Mutating an antibody Fv against a SiaC family protein

The target was a SiaC family regulatory phosphoprotein domain-containing protein.

Target sequence: MNEFSEPKIEKNETNGVISITGISMMEDAMDFYKPLKDWADDYLKSNNNLVIDFELNYFNSSSAKQFIQLISKLEEDEYEGKVIWKYPNDHIIMYDRGKELEAILDVPFEFVGT

Starting Fv, with the heavy and light chains each numbered sequentially: VH: QVQLQESGPGLVKPSETLSLTCTVSGFSMDEQNSHWVRQAPGKGLEWLGVIYEVTSIDYNTPFTSRLTISVDTSKNQFSLKLSSVTAADTAVYYCARSMIWLWSHWGQGTLVTVSS VL: EIVLTQSPDFQSVTPKEKVTITCRASQSPHFKAHWYQQKPDQSPKLLIKHPGHIFSGIPSRFSGSGSGTDFTLTINSLEAEDAATYYCQQTLFEDITFGQGTKLEIK

Every structure here was predicted, and every verdict on binding was computed from those structures rather than measured.

1. The starting Fv served as the template for L to F at light position 92, where leucine rested against target I68. Predicted binding held steady, so the template was kept. The phenylalanine lay against target Q69 and S72, with a backbone hydrogen bond to Q69, apparently trading one patch for another of similar value.

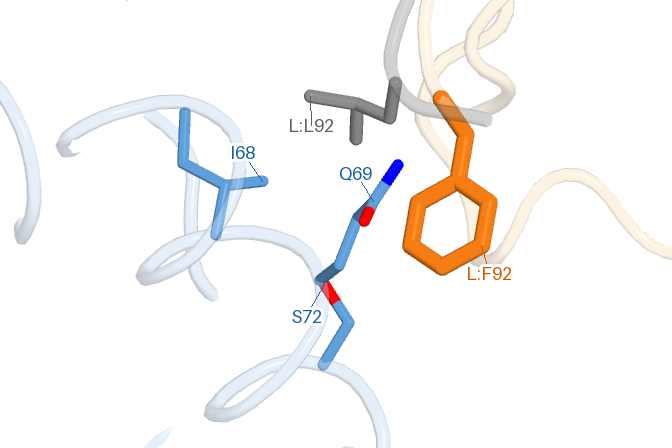
L to F at light position 92, with the old binder laid onto the new pose, the old side chain gray, the new one orange and target I68, Q69 and S72 blue. In every panel, a dashed line is a polar contact in that particular model; the description keeps to bonds found in a majority of the models.

2. Next came H to Y at light position 30, which had no stable target contact. Predicted affinity came out about even with the template, and the mutation was set aside. The tyrosine reached target Q69 and S72, but covering these polar residues seemed to add little.

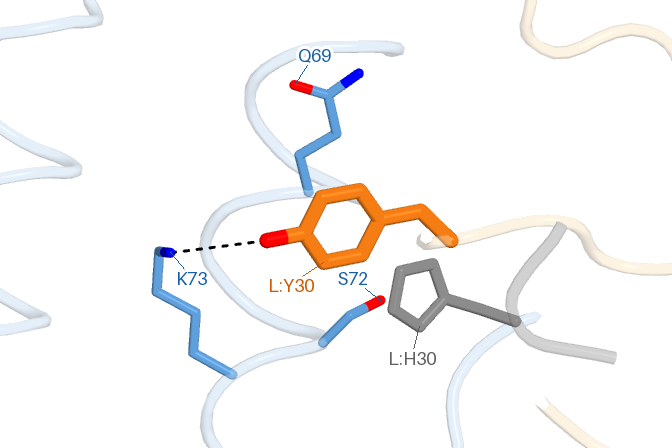
H to Y at light position 30, with target Q69, S72 and K73.

3. This trial paired W to R at heavy position 101 with F to L at light position 93. The tryptophan had touched target I104 and hydrogen-bonded to E100, while the phenylalanine met target Q69. The variant was by far the weaker predicted binder and was dropped. It could not be placed reliably. A charge beside hydrophobic target I104 may have been costly, though the mutations were not tested separately.

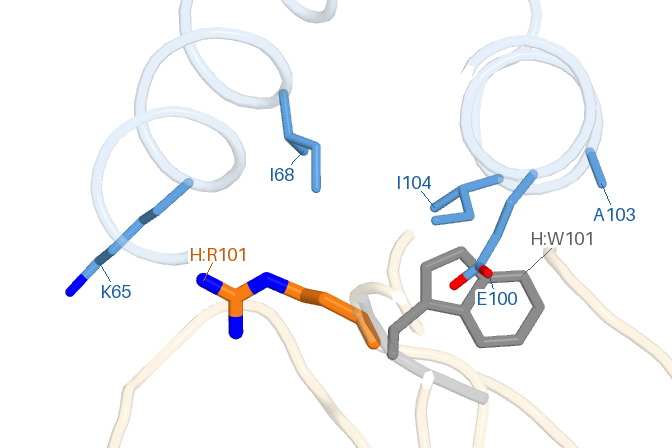
W to R at heavy position 101, with target K65, I68, E100 and I104.

4. W to F at heavy position 101 replaced the same CDR-H3 tryptophan beside target E100 and I104. In silico, affinity improved, and the variant became the template. The pose shifted, and the phenylalanine nestled among target A64, K65, I68 and I104, keeping the backbone hydrogen bond to E100. The smaller ring probably fitted this largely nonpolar helical surface well enough to outweigh losing the indole's hydrogen bond.

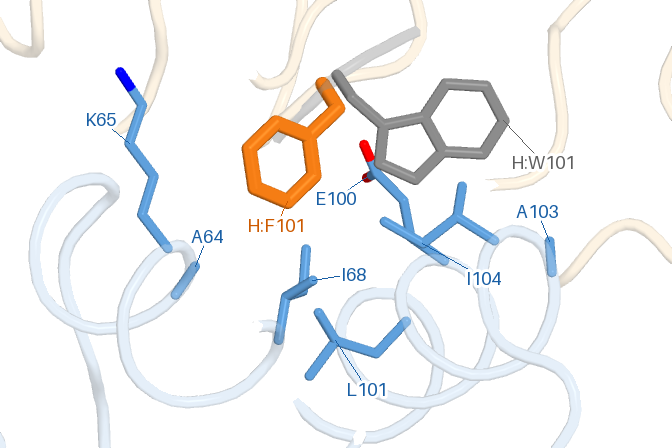
W to F at heavy position 101, with target A64, K65, I68, E100 and I104.

5. K to V at light position 32 removed a lysine that lay against target I104 and D106, sharing a backbone hydrogen bond with the first and a salt bridge with the second. The model suggested far lower affinity, so the lysine stayed. Valine made no lasting contact, probably because it lacked both the reach and the charge to engage target D106.

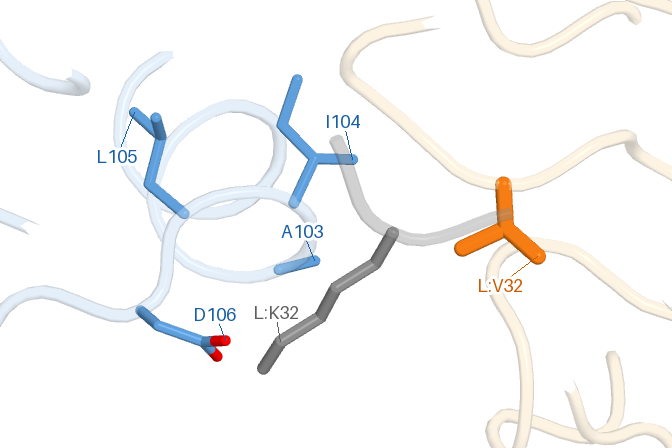
K to V at light position 32, with target I104 and D106.

6. The template was changed by E to F at heavy position 53 and I to F at heavy position 100. The glutamate had hydrogen-bonded to target S61, and the isoleucine sat against target F59, R97 and E100. Severe impairment of predicted binding followed, and neither was kept. No dependable pose emerged, so crowding by the added rings was only a possible cause.

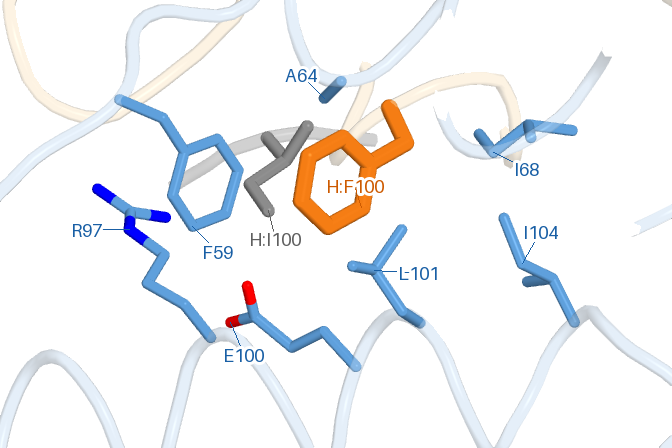
I to F at heavy position 100, with target F59, R97, E100 and L101.

7. E to F at heavy position 53, the partner of target S61, was combined with E to Y at light position 94, which had no regular partner. Predicted binding deteriorated sharply, and the template stood. The binder's placement was again uncertain. The shared mutation cast suspicion on a bulky ring near polar target S61, without isolating its effect.

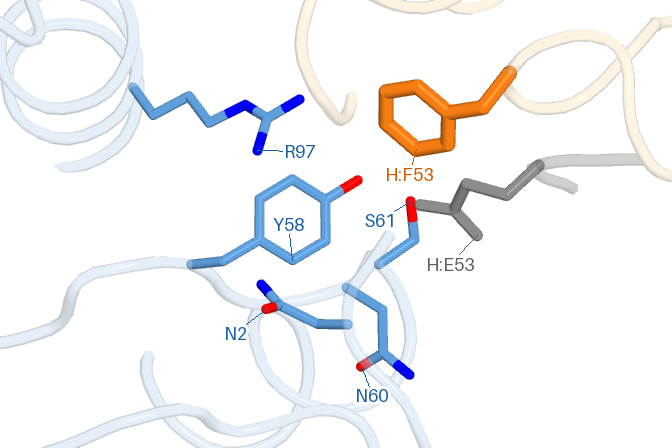
E to F at heavy position 53, with target Y58, N60, S61 and R97.

8. Y to F at heavy position 52 came with H to G at light position 53. The tyrosine had touched target S61, while the histidine met target I92 and Y95 and hydrogen-bonded to D96. Computed affinity came out behind the template, and both were discarded. The phenylalanine only grazed target S61, and the glycine scarcely reached target D96. Losing either the hydroxyl or the histidine ring could have loosened the fit.

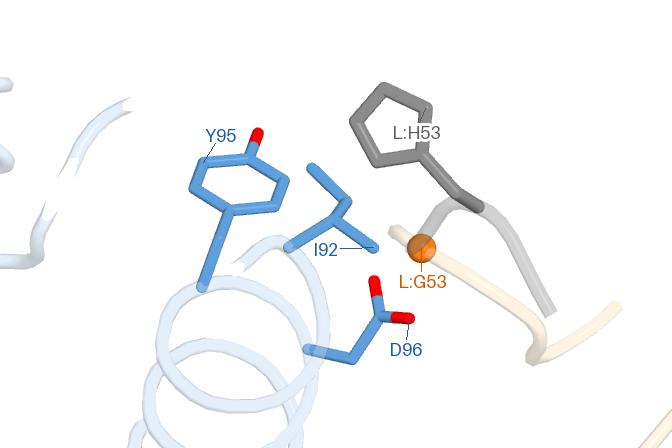
H to G at light position 53, with target I92, Y95 and D96.

9. A variant was built with M to E at heavy position 99 and K to L at light position 32. The methionine had leaned on target I93 and R97, and the lysine paired with target D106. It was a much weaker predicted binder and was abandoned. There was no trustworthy pose to explain this, though leucine, like valine earlier, could not supply the salt bridge.

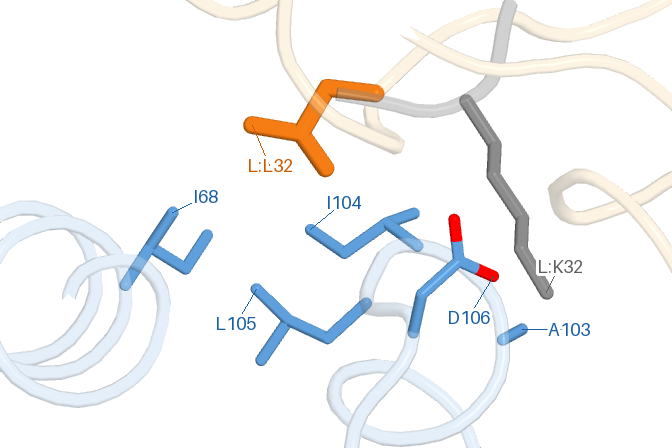
K to L at light position 32, laid onto the template's pose, with target I104 and D106.

10. E to L at heavy position 31 and E to T at heavy position 53 replaced glutamates that hydrogen-bonded to target R97 (through the backbone) and S61, respectively. In silico, affinity declined steeply, leaving the template in place. The pose was too uncertain to interpret, but removing acidic side chains near target R97 may have reduced electrostatic attraction.

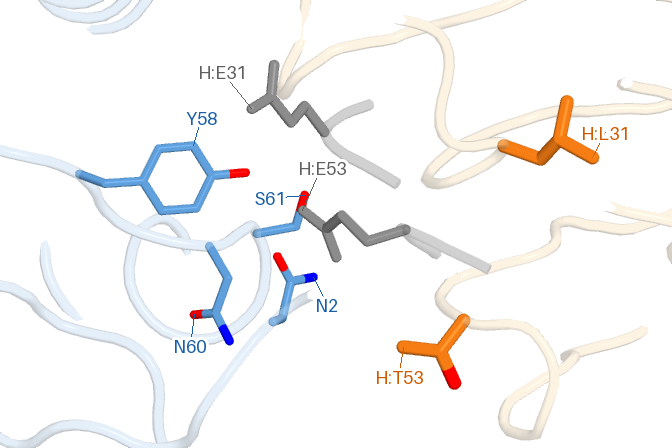
E to L at heavy position 31 and E to T at heavy position 53, laid onto the template's pose, with target N2, Y58, N60 and S61.

11. M to L at heavy position 99, beside target I93 and R97, accompanied L to F at light position 92, by now beside target K65 and I68. The model suggested higher affinity, and both entered the template. Heavy L99 touched target I93 and D96. Light F92 spanned target K65, I68 and Q69, and light F31 gained contact with target I68 and I104. Broader nonpolar packing was a plausible reason. Light F92 had been neutral on the starting template, so the gain could have reflected heavy L99, the pairing or the changed surroundings.

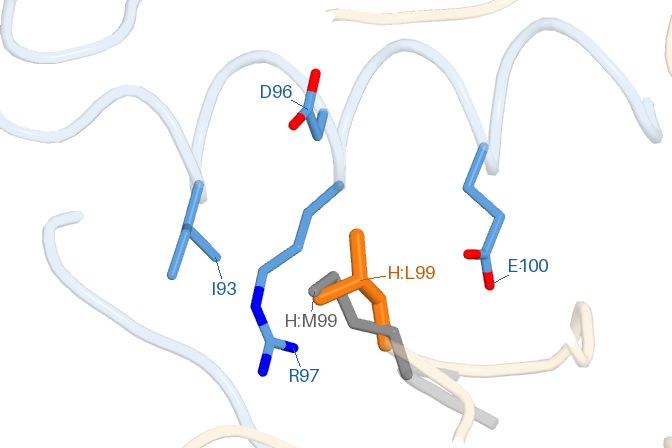
M to L at heavy position 99, with target I93, D96, R97 and E100.

12. L to K at heavy position 99 and F to H at light position 55 altered a leucine touching target I93 and D96 and a ring touching target E100. Predicted binding was greatly impaired, and the pair was rejected. In a shifted pose, the lysine merely brushed target E100 and the histidine found no stable partner. Despite its acidic residues, this stretch seemed to prefer nonpolar neighbours.

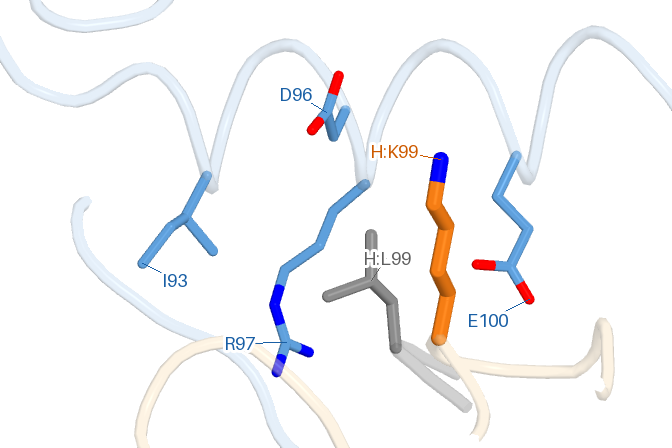
L to K at heavy position 99, with target I93, D96, R97 and E100.

13. E to D at heavy position 31 was tried with F to K at light position 31. The glutamate had contacted target Y58 and R97, and the phenylalanine covered target I68 and I104. Modelled binding deteriorated badly, so the template was retained. The binder moved, the aspartate lost its hold, and the lysine formed a salt bridge with target D106. That bridge apparently could not repay the lost packing.

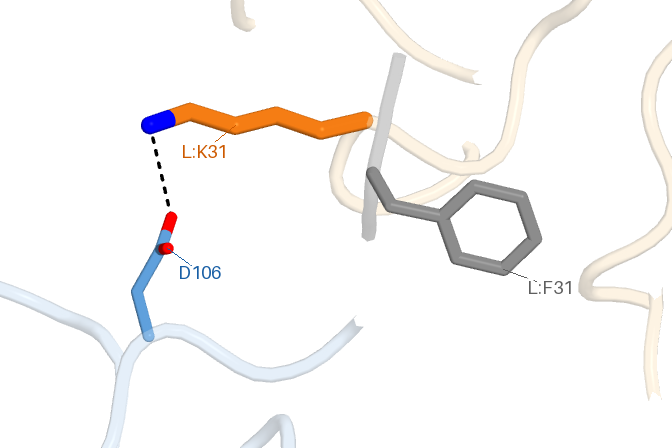
F to K at light position 31, with target D106 and the old binder laid onto the new pose.

14. H to Y was introduced at both light positions 30 and 53. Light H30 had only skimmed target I68 and S72, while light H53 contacted target I92, Y95 and D96. Predicted affinity came out ahead, making this the template. Light Y30 met target Q69, and light Y53 lay along target K99 and E100, hydrogen-bonding to the latter. Light H50 also gained a hydrogen bond to target E102. These added polar contacts may have helped, since light Y30 alone had earlier been neutral, but light Y53 was never isolated.

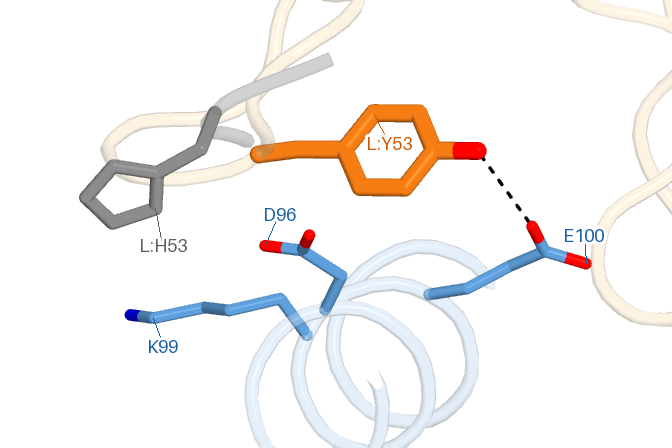
H to Y at light position 53, with target D96, K99 and E100 and the old binder laid onto the new pose.

15. I to F at heavy position 100 was made alone, where isoleucine sat among target F59, R97, E100 and L101. The variant was predicted to be much the weaker binder and was not kept. The ring reached target N60, S61 and A64 but stopped packing against E100 and L101, while heavy E31 and Y52 lost contacts. The larger side chain probably disturbed the surrounding fit.

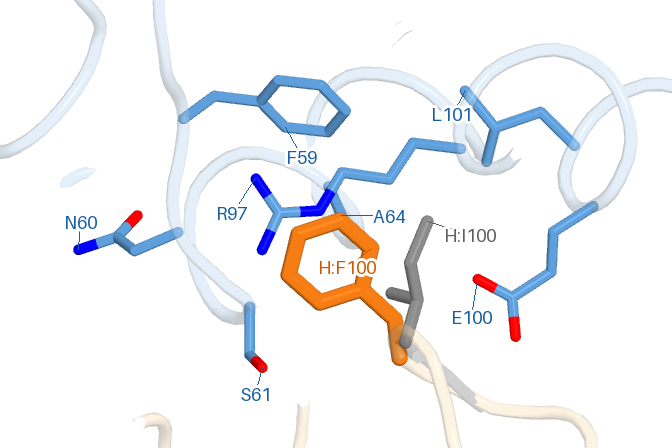
I to F at heavy position 100, with target F59, N60, S61, A64 and R97.

16. S to K at heavy position 56, which had no consistent contact, joined F to R at light position 31, over target I68 and I104. In silico, affinity declined, and the template was unchanged. The lysine remained unengaged. The arginine still touched target I68, formed a salt bridge with E75 and hydrogen-bonded to the I104 backbone. However, light Y30, light F92 and heavy L102 lost packing, which may have outweighed the new bonds.

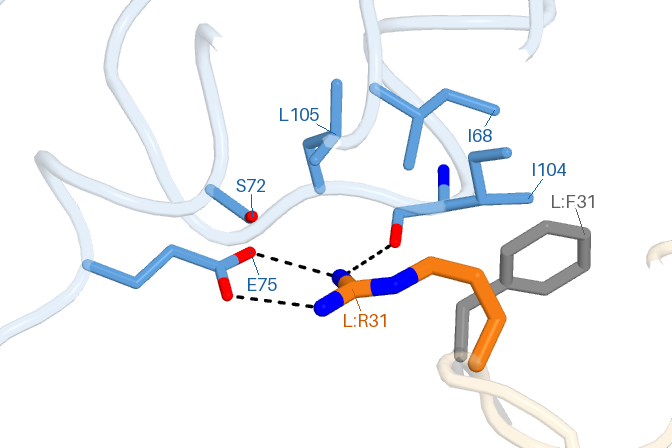
F to R at light position 31, with target I68, E75 and I104.

17. I to F at heavy position 100 and F to R at light position 31 changed residues centred on target F59 and L101, and on target I68 and I104, respectively. A large impairment in predicted binding followed, and both were dropped. The pose shifted, the arginine paired with target D106, and the new ring missed target L101. Heavy E31 lost target Y58, H91 and R97, suggesting that disruption spread across the interface.

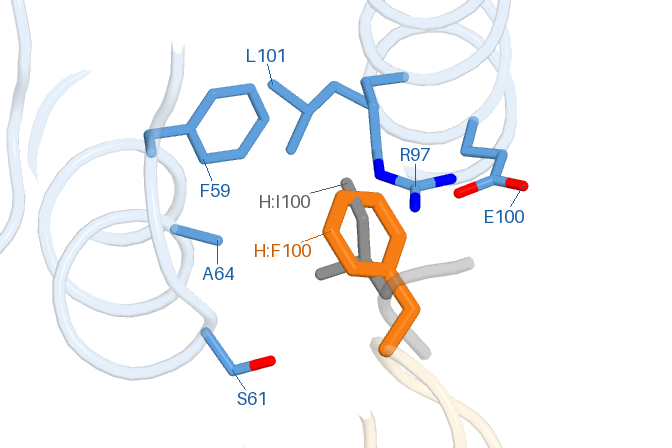
I to F at heavy position 100, with target F59, R97, E100 and L101.

The best design came from trial 14 and was predicted to bind far better than the starting Fv, with a confidently modelled interface. Its new residues were heavy L99 and F101 and light Y30, Y53 and F92.

Final sequence: VH: QVQLQESGPGLVKPSETLSLTCTVSGFSMDEQNSHWVRQAPGKGLEWLGVIYEVTSIDYNTPFTSRLTISVDTSKNQFSLKLSSVTAADTAVYYCARSLIFLWSHWGQGTLVTVSS VL: EIVLTQSPDFQSVTPKEKVTITCRASQSPYFKAHWYQQKPDQSPKLLIKHPGYIFSGIPSRFSGSGSGTDFTLTINSLEAEDAATYYCQQTFFEDITFGQGTKLEIK

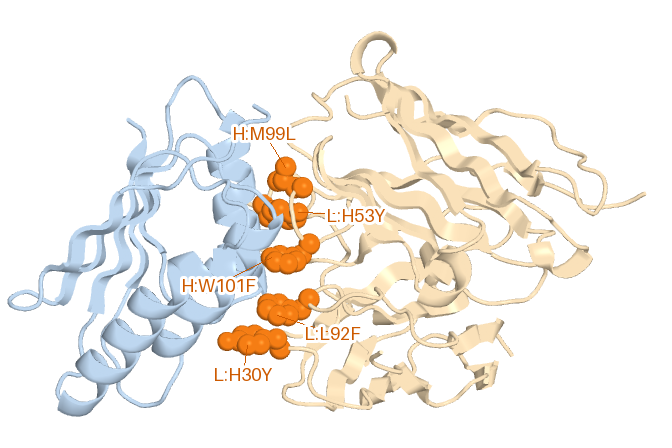
The whole final complex, with the target pale blue, the binder pale orange and side chains that differ from the start as orange spheres.

The predictions favored a closely fitted, nonpolar CDR-H3: leucine at heavy 99 beside target I93, isoleucine at heavy 100 against target F59 and L101, and phenylalanine at heavy 101 against target A64, I68 and I104. Around it, they favored aromatic rings at light 31 and 92 over target I68 and, as a pair, tyrosines at light 30 and 53 near target Q69 and E100. Heavy E31, Y52 and E53 seemed best preserved, though each was changed only alongside another mutation. Light K32 mattered when tested, although it was not among the final contacts. The changes to avoid were extra bulk at heavy 100 and, on the evidence of paired mutations, charges at heavy 99, heavy 101 or light 31, even when a new salt bridge formed.